The target is the pyridoxamine 5'-phosphate oxidase N-terminal domain-containing protein from Actinomycetes.

Target sequence: MATTSDPNASTGVPAQAASPTGPTARATGTTDDLRPGPDSAATWGEFVGADPDFSGVVGAAFRAHRHHVLATIRKDGAPRVSGTEVDFRGDEMLFGSMPGARKARDLQRDPRFALHAMPGDTSMQPGDVKISGLALEVRDKAELSRLLGPEEEVGEGVHVFRVLLTDAVLTTVEGDELVVRTWRPATGVREIRRQG

Starting nanobody sequence, numbered sequentially like the target: DVQLVESGGGLVQAGGSLRLSCAASGFTFSNYEMYWGRQAPGKGREWVSGIDYFGELKYYASSVKGRFTISRDNAKNTLYLQMNNLKPEDTALYYCAKFSQFSGGSYYWGQGTQVTVSS

Modelled complex:
Amino acid sequence: MATTSDPNASTGVPAQAASPTGPTARATGTTDDLRPGPDSAATWGEFVGADPDFSGVVGAAFRAHRHHVLATIRKDGAPRVSGTEVDFRGDEMLFGSMPGARKARDLQRDPRFALHAMPGDTSMQPGDVKISGLALEVRDKAELSRLLGPEEEVGEGVHVFRVLLTDAVLTTVEGDELVVRTWRPATGVREIRRQG
Amino acid sequence: DVQLVESGGGLVQAGGSLRLSCAASGFTFSNYEMYWGRQAPGKGREWVSGIDYFGELKYYASSVKGRFTISRDNAKNTLYLQMNNLKPEDTALYYCAKFSQFSGGSYYWGQGTQVTVSS
Repeated sequence: MATTSDPNASTGVPAQAASPTGPTARATGTTDDLRPGPDSAATWGEFVGADPDFSGVVGAAFRAHRHHVLATIRKDGAPRVSGTEVDFRGDEMLFGSMPGARKARDLQRDPRFALHAMPGDTSMQPGDVKISGLALEVRDKAELSRLLGPEEEVGEGVHVFRVLLTDAVLTTVEGDELVVRTWRPATGVREIRRQG
Repeated sequence: DVQLVESGGGLVQAGGSLRLSCAASGFTFSNYEMYWGRQAPGKGREWVSGIDYFGELKYYASSVKGRFTISRDNAKNTLYLQMNNLKPEDTALYYCAKFSQFSGGSYYWGQGTQVTVSS
């Protein structure tokens, strides 16, 4: 099912320096310090709080399969796709990466990502789901403990990324119409319908 | 401390049934996908079944599909494996396991419970 909507072209988040070049390394440097303002990106829990019904549909799609398709940005600007699993821990959506993986290097340089939920084997309800946003690496030990729980021991060199959503998109076929619903923090859900 | 304690194994005739349990403690059980593995005498450990943290997605090795059913009860922090139509080749030490992508792709295994299927 093809969609022609591109409401996410203007996220408003500049691709500033992929690493903090300033001398603030002695500050613990949490992902809350690096996130854009609340009208630009939301945690999973903020999404759920803003629209429980729509986030329920989006979350069900990511829980329906183990692996999903992650898009990241290579050093030369070209796209990269890879498989990823997502974890929901409390109010957070997270994913990890093995040490030195290329997708992790992409995200360290440019945290922008897109993630398409794996379509079902029957291509049926509720439709196609994808999200876009920022995947911020979590390095601070107190933050890791808060996000993952104190019992979780992060493997040596393993990367942990916290998801901040700029949008979530659901595409369905309803009768003879293609229906695209896009959620953004600042606007909530907006709907576009097109004749099939 | 993380603990996984399996029970419900025993001796059973071919064609019979057993229900295994795995009591979990020391971690937030509902945050984790859970798994069953088994190890037959003289062989390496093999994967048997897995279940997502909500209990909606269930996965099975081809050798047990249709005969085994994995389930979980998050309120009781317990994982189950219902084993029906048992065969002698199902004889093994059965382990439950917790997996995390964040610990380098490794499993935390319990101590195991023995299942012996006589012909």

Every structure described here, and every gain, loss or lack of change, is a computed estimate rather than a measurement.

The first round swaps binder F27, a CDR1 residue resting against target E151, for methionine. Would F27M be a gain or a loss for binding?

A large predicted gain, and this variant becomes the template, the best design so far on which further swaps are made. M27 still meets E151, which now also hydrogen bonds to the backbone of binder T28 and lies against binder Y32. Binder Y53 gains a hydrogen bond to the backbone of target V86. The flexible methionine may let CDR1 settle more closely around E151.

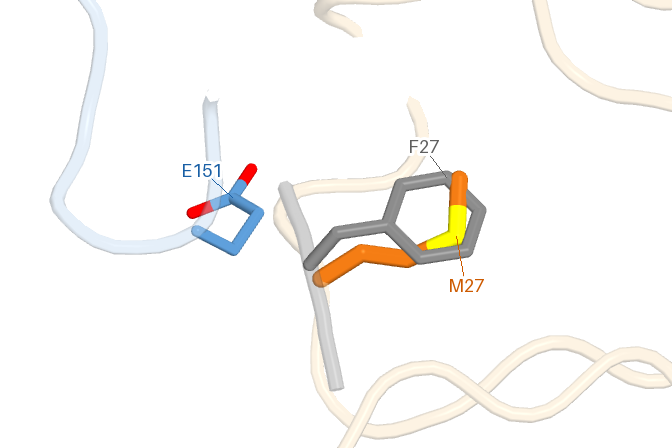
F27M beside target E151, with the old binder laid onto the new pose, the old side chain gray, the new one orange and the target blue. Dashes in these pictures mark polar contacts in a single prediction; only those that persist from model to model count as bonds in the text.

In CDR2, binder F54 leans on target R63. Is F54Y a help, a hindrance or neither?

Neither, really, by prediction, so the template stays. Y54 leans on the same arginine. Either ring can probably supply this contact, with the hydroxyl adding little.

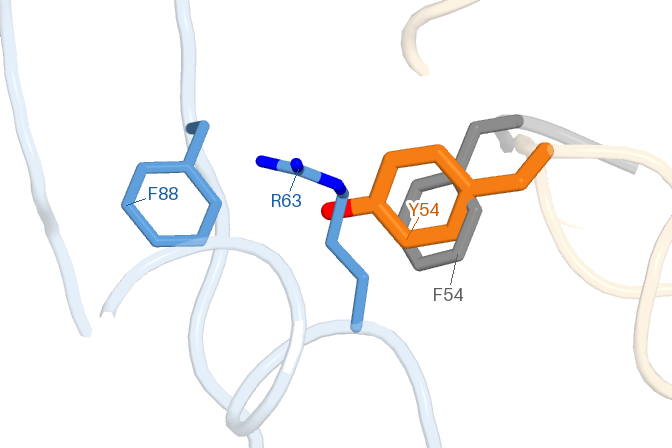
F54Y with target R63 and F88.

Binder F102, in CDR3, nestles among target D87, R89, L94, F95, G96, L148, E152 and V160, and makes a backbone-to-backbone hydrogen bond with G155. Does F102Y strengthen the binder's hold?

No, predicted binding gets weaker, and F102 stays. Y102 keeps the backbone bond and hydrogen bonds to D87, but no longer touches R89 or L94. Binder Y32 also stops resting against target E152, and binder Y53 loses its bond to target V86. This partly hydrophobic pocket seems to accept a hydroxyl only at the cost of fit.

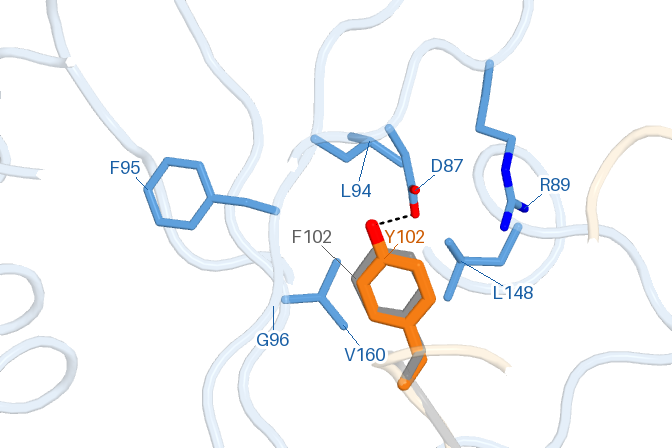
F102Y among target D87, R89, L94, F95, L148 and V160.

Binder L57 lies along target A64, H65 and R66, while its CDR2 neighbour Y59 rests on R66. Would L57N with Y59A disrupt binding?

Yes, modelled binding is severely disrupted, and both swaps are dropped. The variant cannot be placed reliably, so its contacts are unknown. A polar asparagine and a small alanine plausibly remove useful nonpolar surface, though their effects cannot be separated.

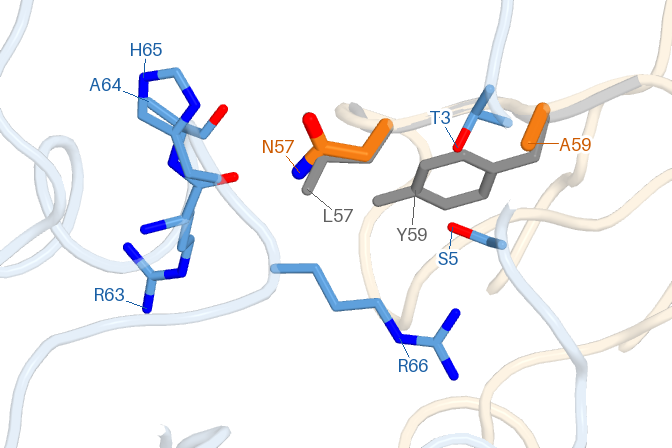
L57N and Y59A, laid onto the earlier design's pose, near target R63, A64, H65 and R66.

Binder Q101, in CDR3, hydrogen bonds to target D87 and the backbones of E85 and G96, and touches T11, D87 and F95. Would Q101T bring a gain or a loss?

A large computed loss, so Q101 remains. No dependable bound arrangement emerges. Threonine is polar too, but it is probably too short to span the groups that glutamine's amide reaches.

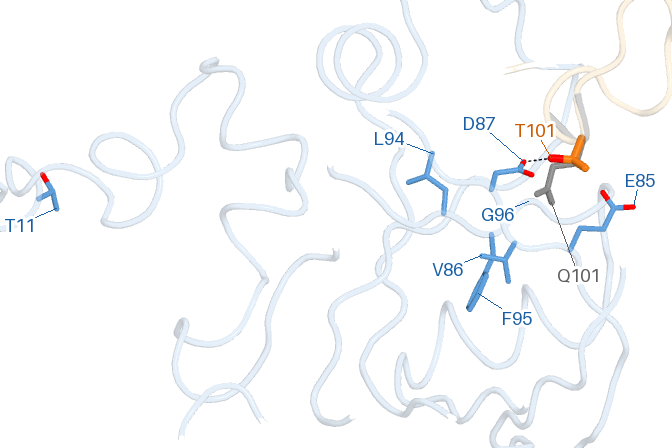
Q101T with target T11, E85, D87, F95 and G96.

This round changes binder F102, in its pocket, and S103, which only grazes target E152, E153 and G155. What is the verdict on F102D with S103L: help, hindrance or neither?

A major hindrance in the prediction, and neither is kept. The pose is too uncertain to give contacts. Aspartate would remove the ring and bring negative charge near target D87 and E152, a likely penalty, although S103L may contribute.

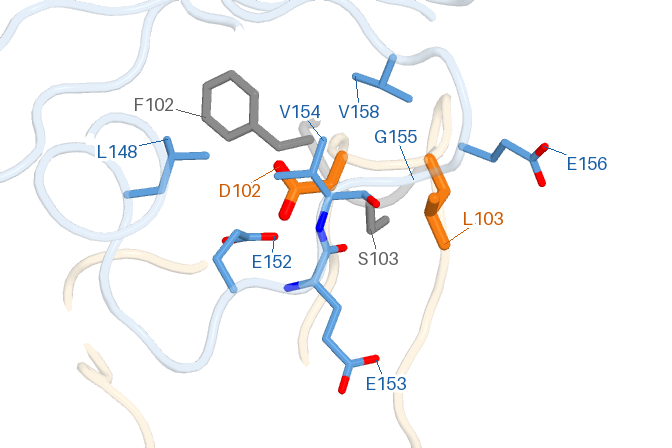
F102D and S103L, laid onto the earlier design's pose, near target L148, E152, E153 and G155.

F102H puts a smaller ring where the binder's phenylalanine meets target L94, F95, L148 and V160. Does it tighten the binder's grip?

No, binding is expected to be far weaker, and the template is unchanged. The variant has no trustworthy placement. Since this swap comes alone, it suggests that a flat ring is not enough, and that phenylalanine's size and nonpolar character matter.

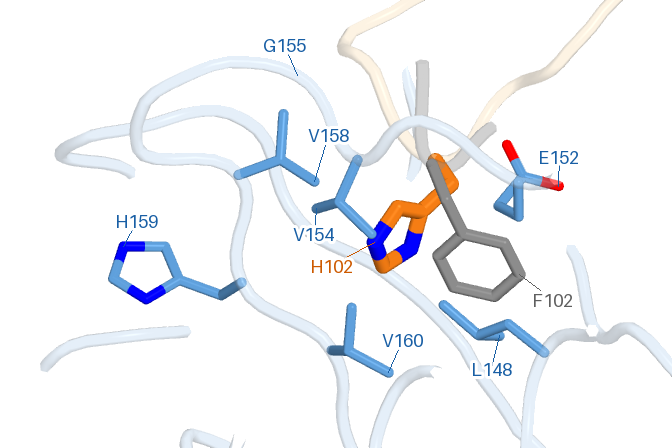
F102H, laid onto the earlier design's pose, near target L148, E152, G155 and V160.

Binder F99, in CDR3, makes only glancing contact with target P7. Would F99Y disrupt binding?

No, it enhances predicted binding, and Y99 joins M27 in the template. The tyrosine has no consistent partner on the target, so the contacts do not explain the improvement.

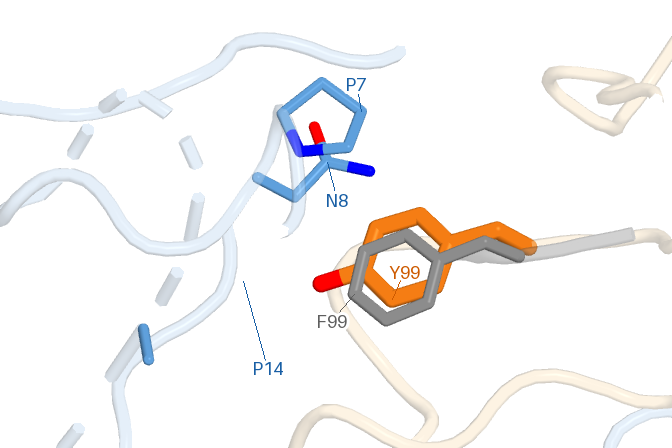
F99Y with target P7, N8 and P14.

Binder N31, in CDR1, sits against target R89 and hydrogen bonds to it through its own backbone. Is N31E a gain or a loss?

A large modelled loss, so N31 stays. The binder shifts, and E31 touches R89 and bonds to the backbone of target G90, but lies close to the negative charge of target E151. Among other changes, binder Y99 gains a hydrogen bond to target E85, while binder Y53 loses its bond to V86. No salt bridge forms with R89, and repulsion from E151 may outweigh the new contacts.

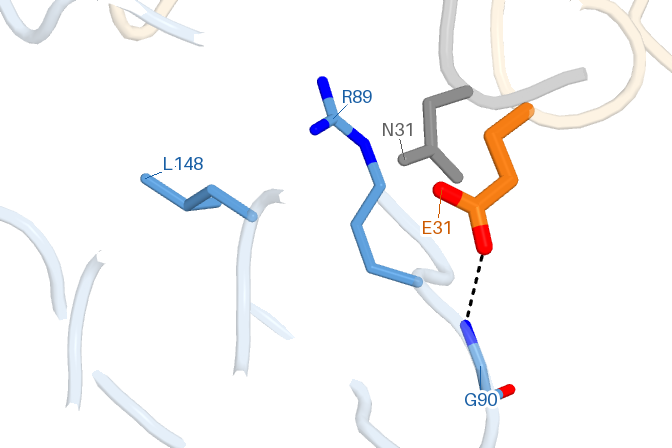
N31E with target R89, G90 and L148.

Binder S100, in CDR3, hydrogen bonds to target E152. Does S100F help, hinder or do neither?

It is predicted to hinder greatly, and is set aside. F100 presses against target R89, L148 and E152, but the hydrogen bond is gone. The binder also moves, and its N31 loses the backbone bond to R89. The ring probably demands more room than this position offers.

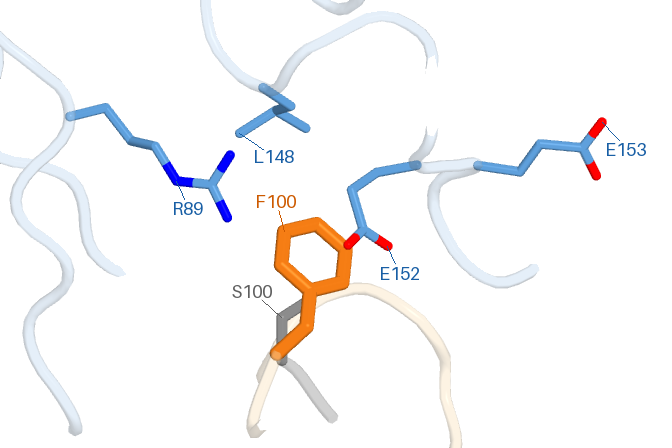
S100F with target R89, L148, E152 and E153.

In the current template, binder L57 contacts target A64 and H65. Does L57W strengthen the hold on the target?

No, computed binding weakens, and L57 is retained. W57 keeps those contacts and adds a hydrogen bond to the A64 backbone, but binder Y53 loses its bond to the backbone of target F88. Accommodating the bulky indole may disturb the rest of CDR2.

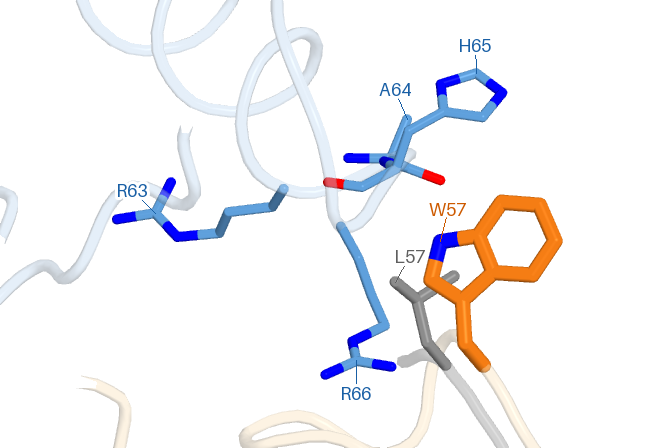
L57W with target R63, A64, H65 and R66.

Binder E33, in CDR1, forms a salt bridge with target R66 while sitting near the like-charged E85, and binder F102 fills its pocket. Would E33D with F102L disrupt binding?

Yes, badly, according to the prediction, and neither is carried forward. D33 keeps the salt bridge and is no longer close to E85. L102 keeps the backbone bond to target G155 but otherwise meets only D87 and L148. Other contacts rearrange too, with binder S100 gaining a bond to target R89 as N31 loses its own. An underfilled pocket is a plausible cause, but neither swap is tested alone.

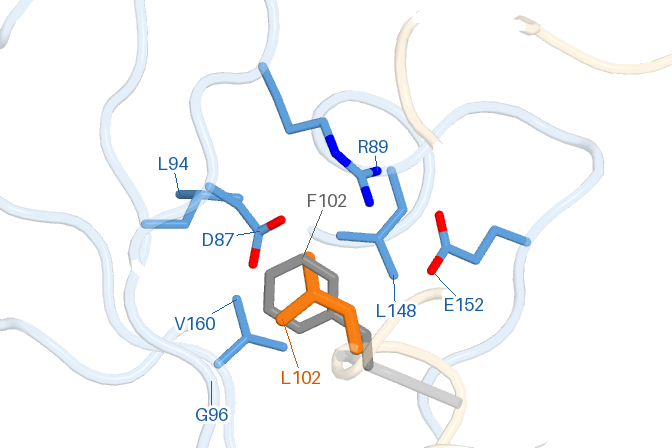
F102L among target D87, R89, L94, L148 and V160.

Binder Q101 still hydrogen bonds to target D87 and the E85 and G96 backbones, and lies against F95. Would Q101I count as a gain or a loss?

A large predicted loss, leaving the template as it is. I101 touches E85, D87 and G96, but its hydrocarbon side chain cannot hydrogen bond. Together with Q101T, this suggests that the position needs both reach and a polar tip.

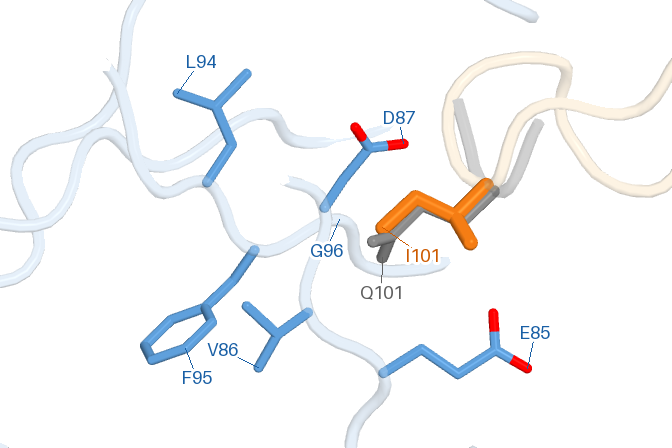
Q101I with target E85, D87, F95 and G96.

Binder G26, in CDR1, just brushes target E151, while binder F102 sits among target residues including R89, L94 and L148. Are G26A and F102W together a help, a hindrance or neither?

A severe hindrance, as modelled, so both are discarded. A26 still only brushes E151. W102 keeps most pocket contacts and hydrogen bonds to target D87, but loses R89. The pose changes, and binder Y53 lets go of target V86 and D87. The larger ring may push the binder out of position, though a cost from replacing the flexible glycine cannot be excluded.

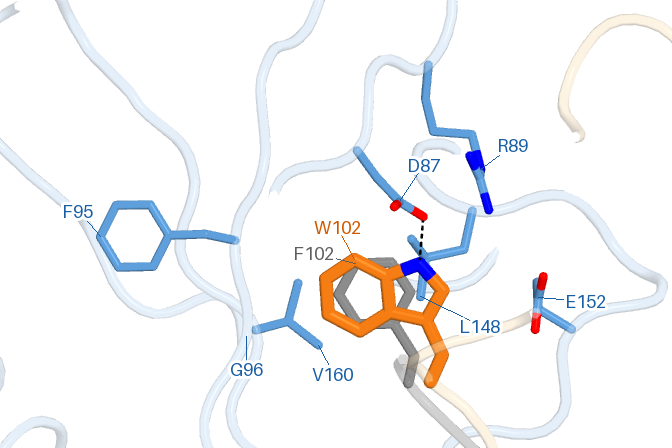
F102W among target D87, R89, F95, L148, E152 and V160.

In CDR2, binder Y53 touches target D87 and hydrogen bonds to the V86 and F88 backbones, while binder F54 rests against target R63 and F88. Do Y53K and F54Y strengthen binding?

Yes, they strengthen predicted binding, and both enter the template. K53 forms a salt bridge with D87 and keeps the F88 backbone bond, despite lying near the positive charge of target R89. Y54 touches only R63, and binder Q101 gives up its contacts with D87. F54Y was neutral earlier, which makes the salt bridge a reasonable explanation, but Y53K is not tested alone.

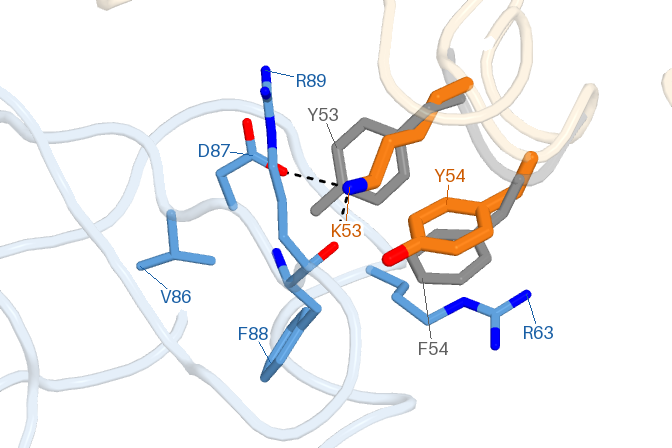
Y53K and F54Y with target R63, V86, D87, F88 and R89.

Binder Y32, in CDR1, lies against and hydrogen bonds to target E151 and E152, and binder F102 occupies its usual pocket. Would Y32D with F102R disrupt binding?

Yes, the expected disruption is severe, and the template stands. No reliable complex is obtained. Aspartate would face target glutamates, and arginine would bring charge among nonpolar side chains near target R89, so either swap could be responsible.

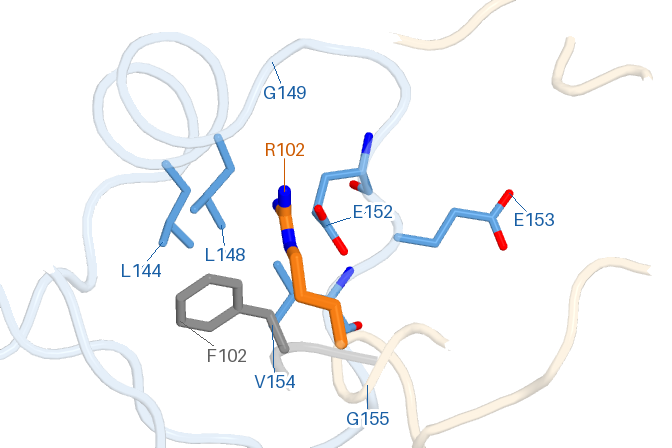
F102R, laid onto the earlier design's pose, near target L144, L148, E152 and G155.

The best design overall carries F27M, Y53K, F54Y and F99Y. It is predicted to bind far better than the start, and its interface is modelled with confidence.

Final sequence: DVQLVESGGGLVQAGGSLRLSCAASGMTFSNYEMYWGRQAPGKGREWVSGIDKYGELKYYASSVKGRFTISRDNAKNTLYLQMNNLKPEDTALYYCAKYSQFSGGSYYWGQGTQVTVSS

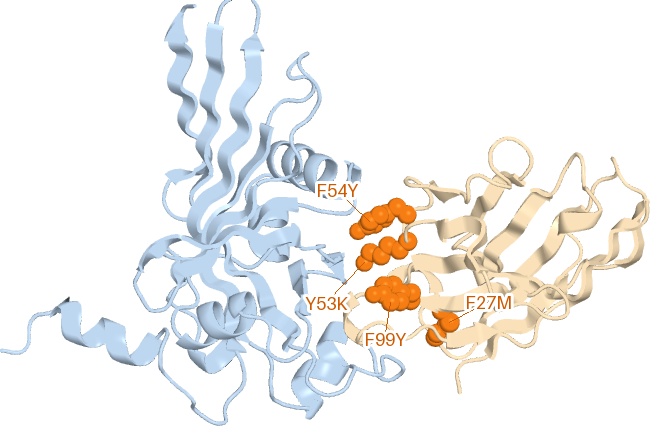
The whole final complex, with the target pale blue, the binder pale orange and the side chains that differ from the start as orange spheres.

Against this target, the predictions favor a CDR3 with a small hydrogen-bonding serine at 100 facing target E152, a long polar glutamine at 101 reaching the target backbone at E85 and G96, and phenylalanine at 102 in the pocket lined by target L94, F95, L148 and V160. Tyrosine is preferred to phenylalanine at binder position 99, for reasons that remain unclear.

In CDR1 they favor a flexible M27 and a hydrogen-bonding Y32 around target E151, and a neutral N31 by target R89, with the acidic E33 paired to target R66. In CDR2 they favor a positive K53 facing target D87, together with an aromatic ring at 54 against target R63, a medium-sized nonpolar L57 and a retained Y59.

They disfavor negative charge near target E151 and E152, bulk at binder positions 57 and 100, stripping nonpolar surface from 57 and 59 together, and a shorter or nonpolar side chain at 101. Every variant that replaces binder F102 fares worse, even when the new side chain adds a hydrogen bond.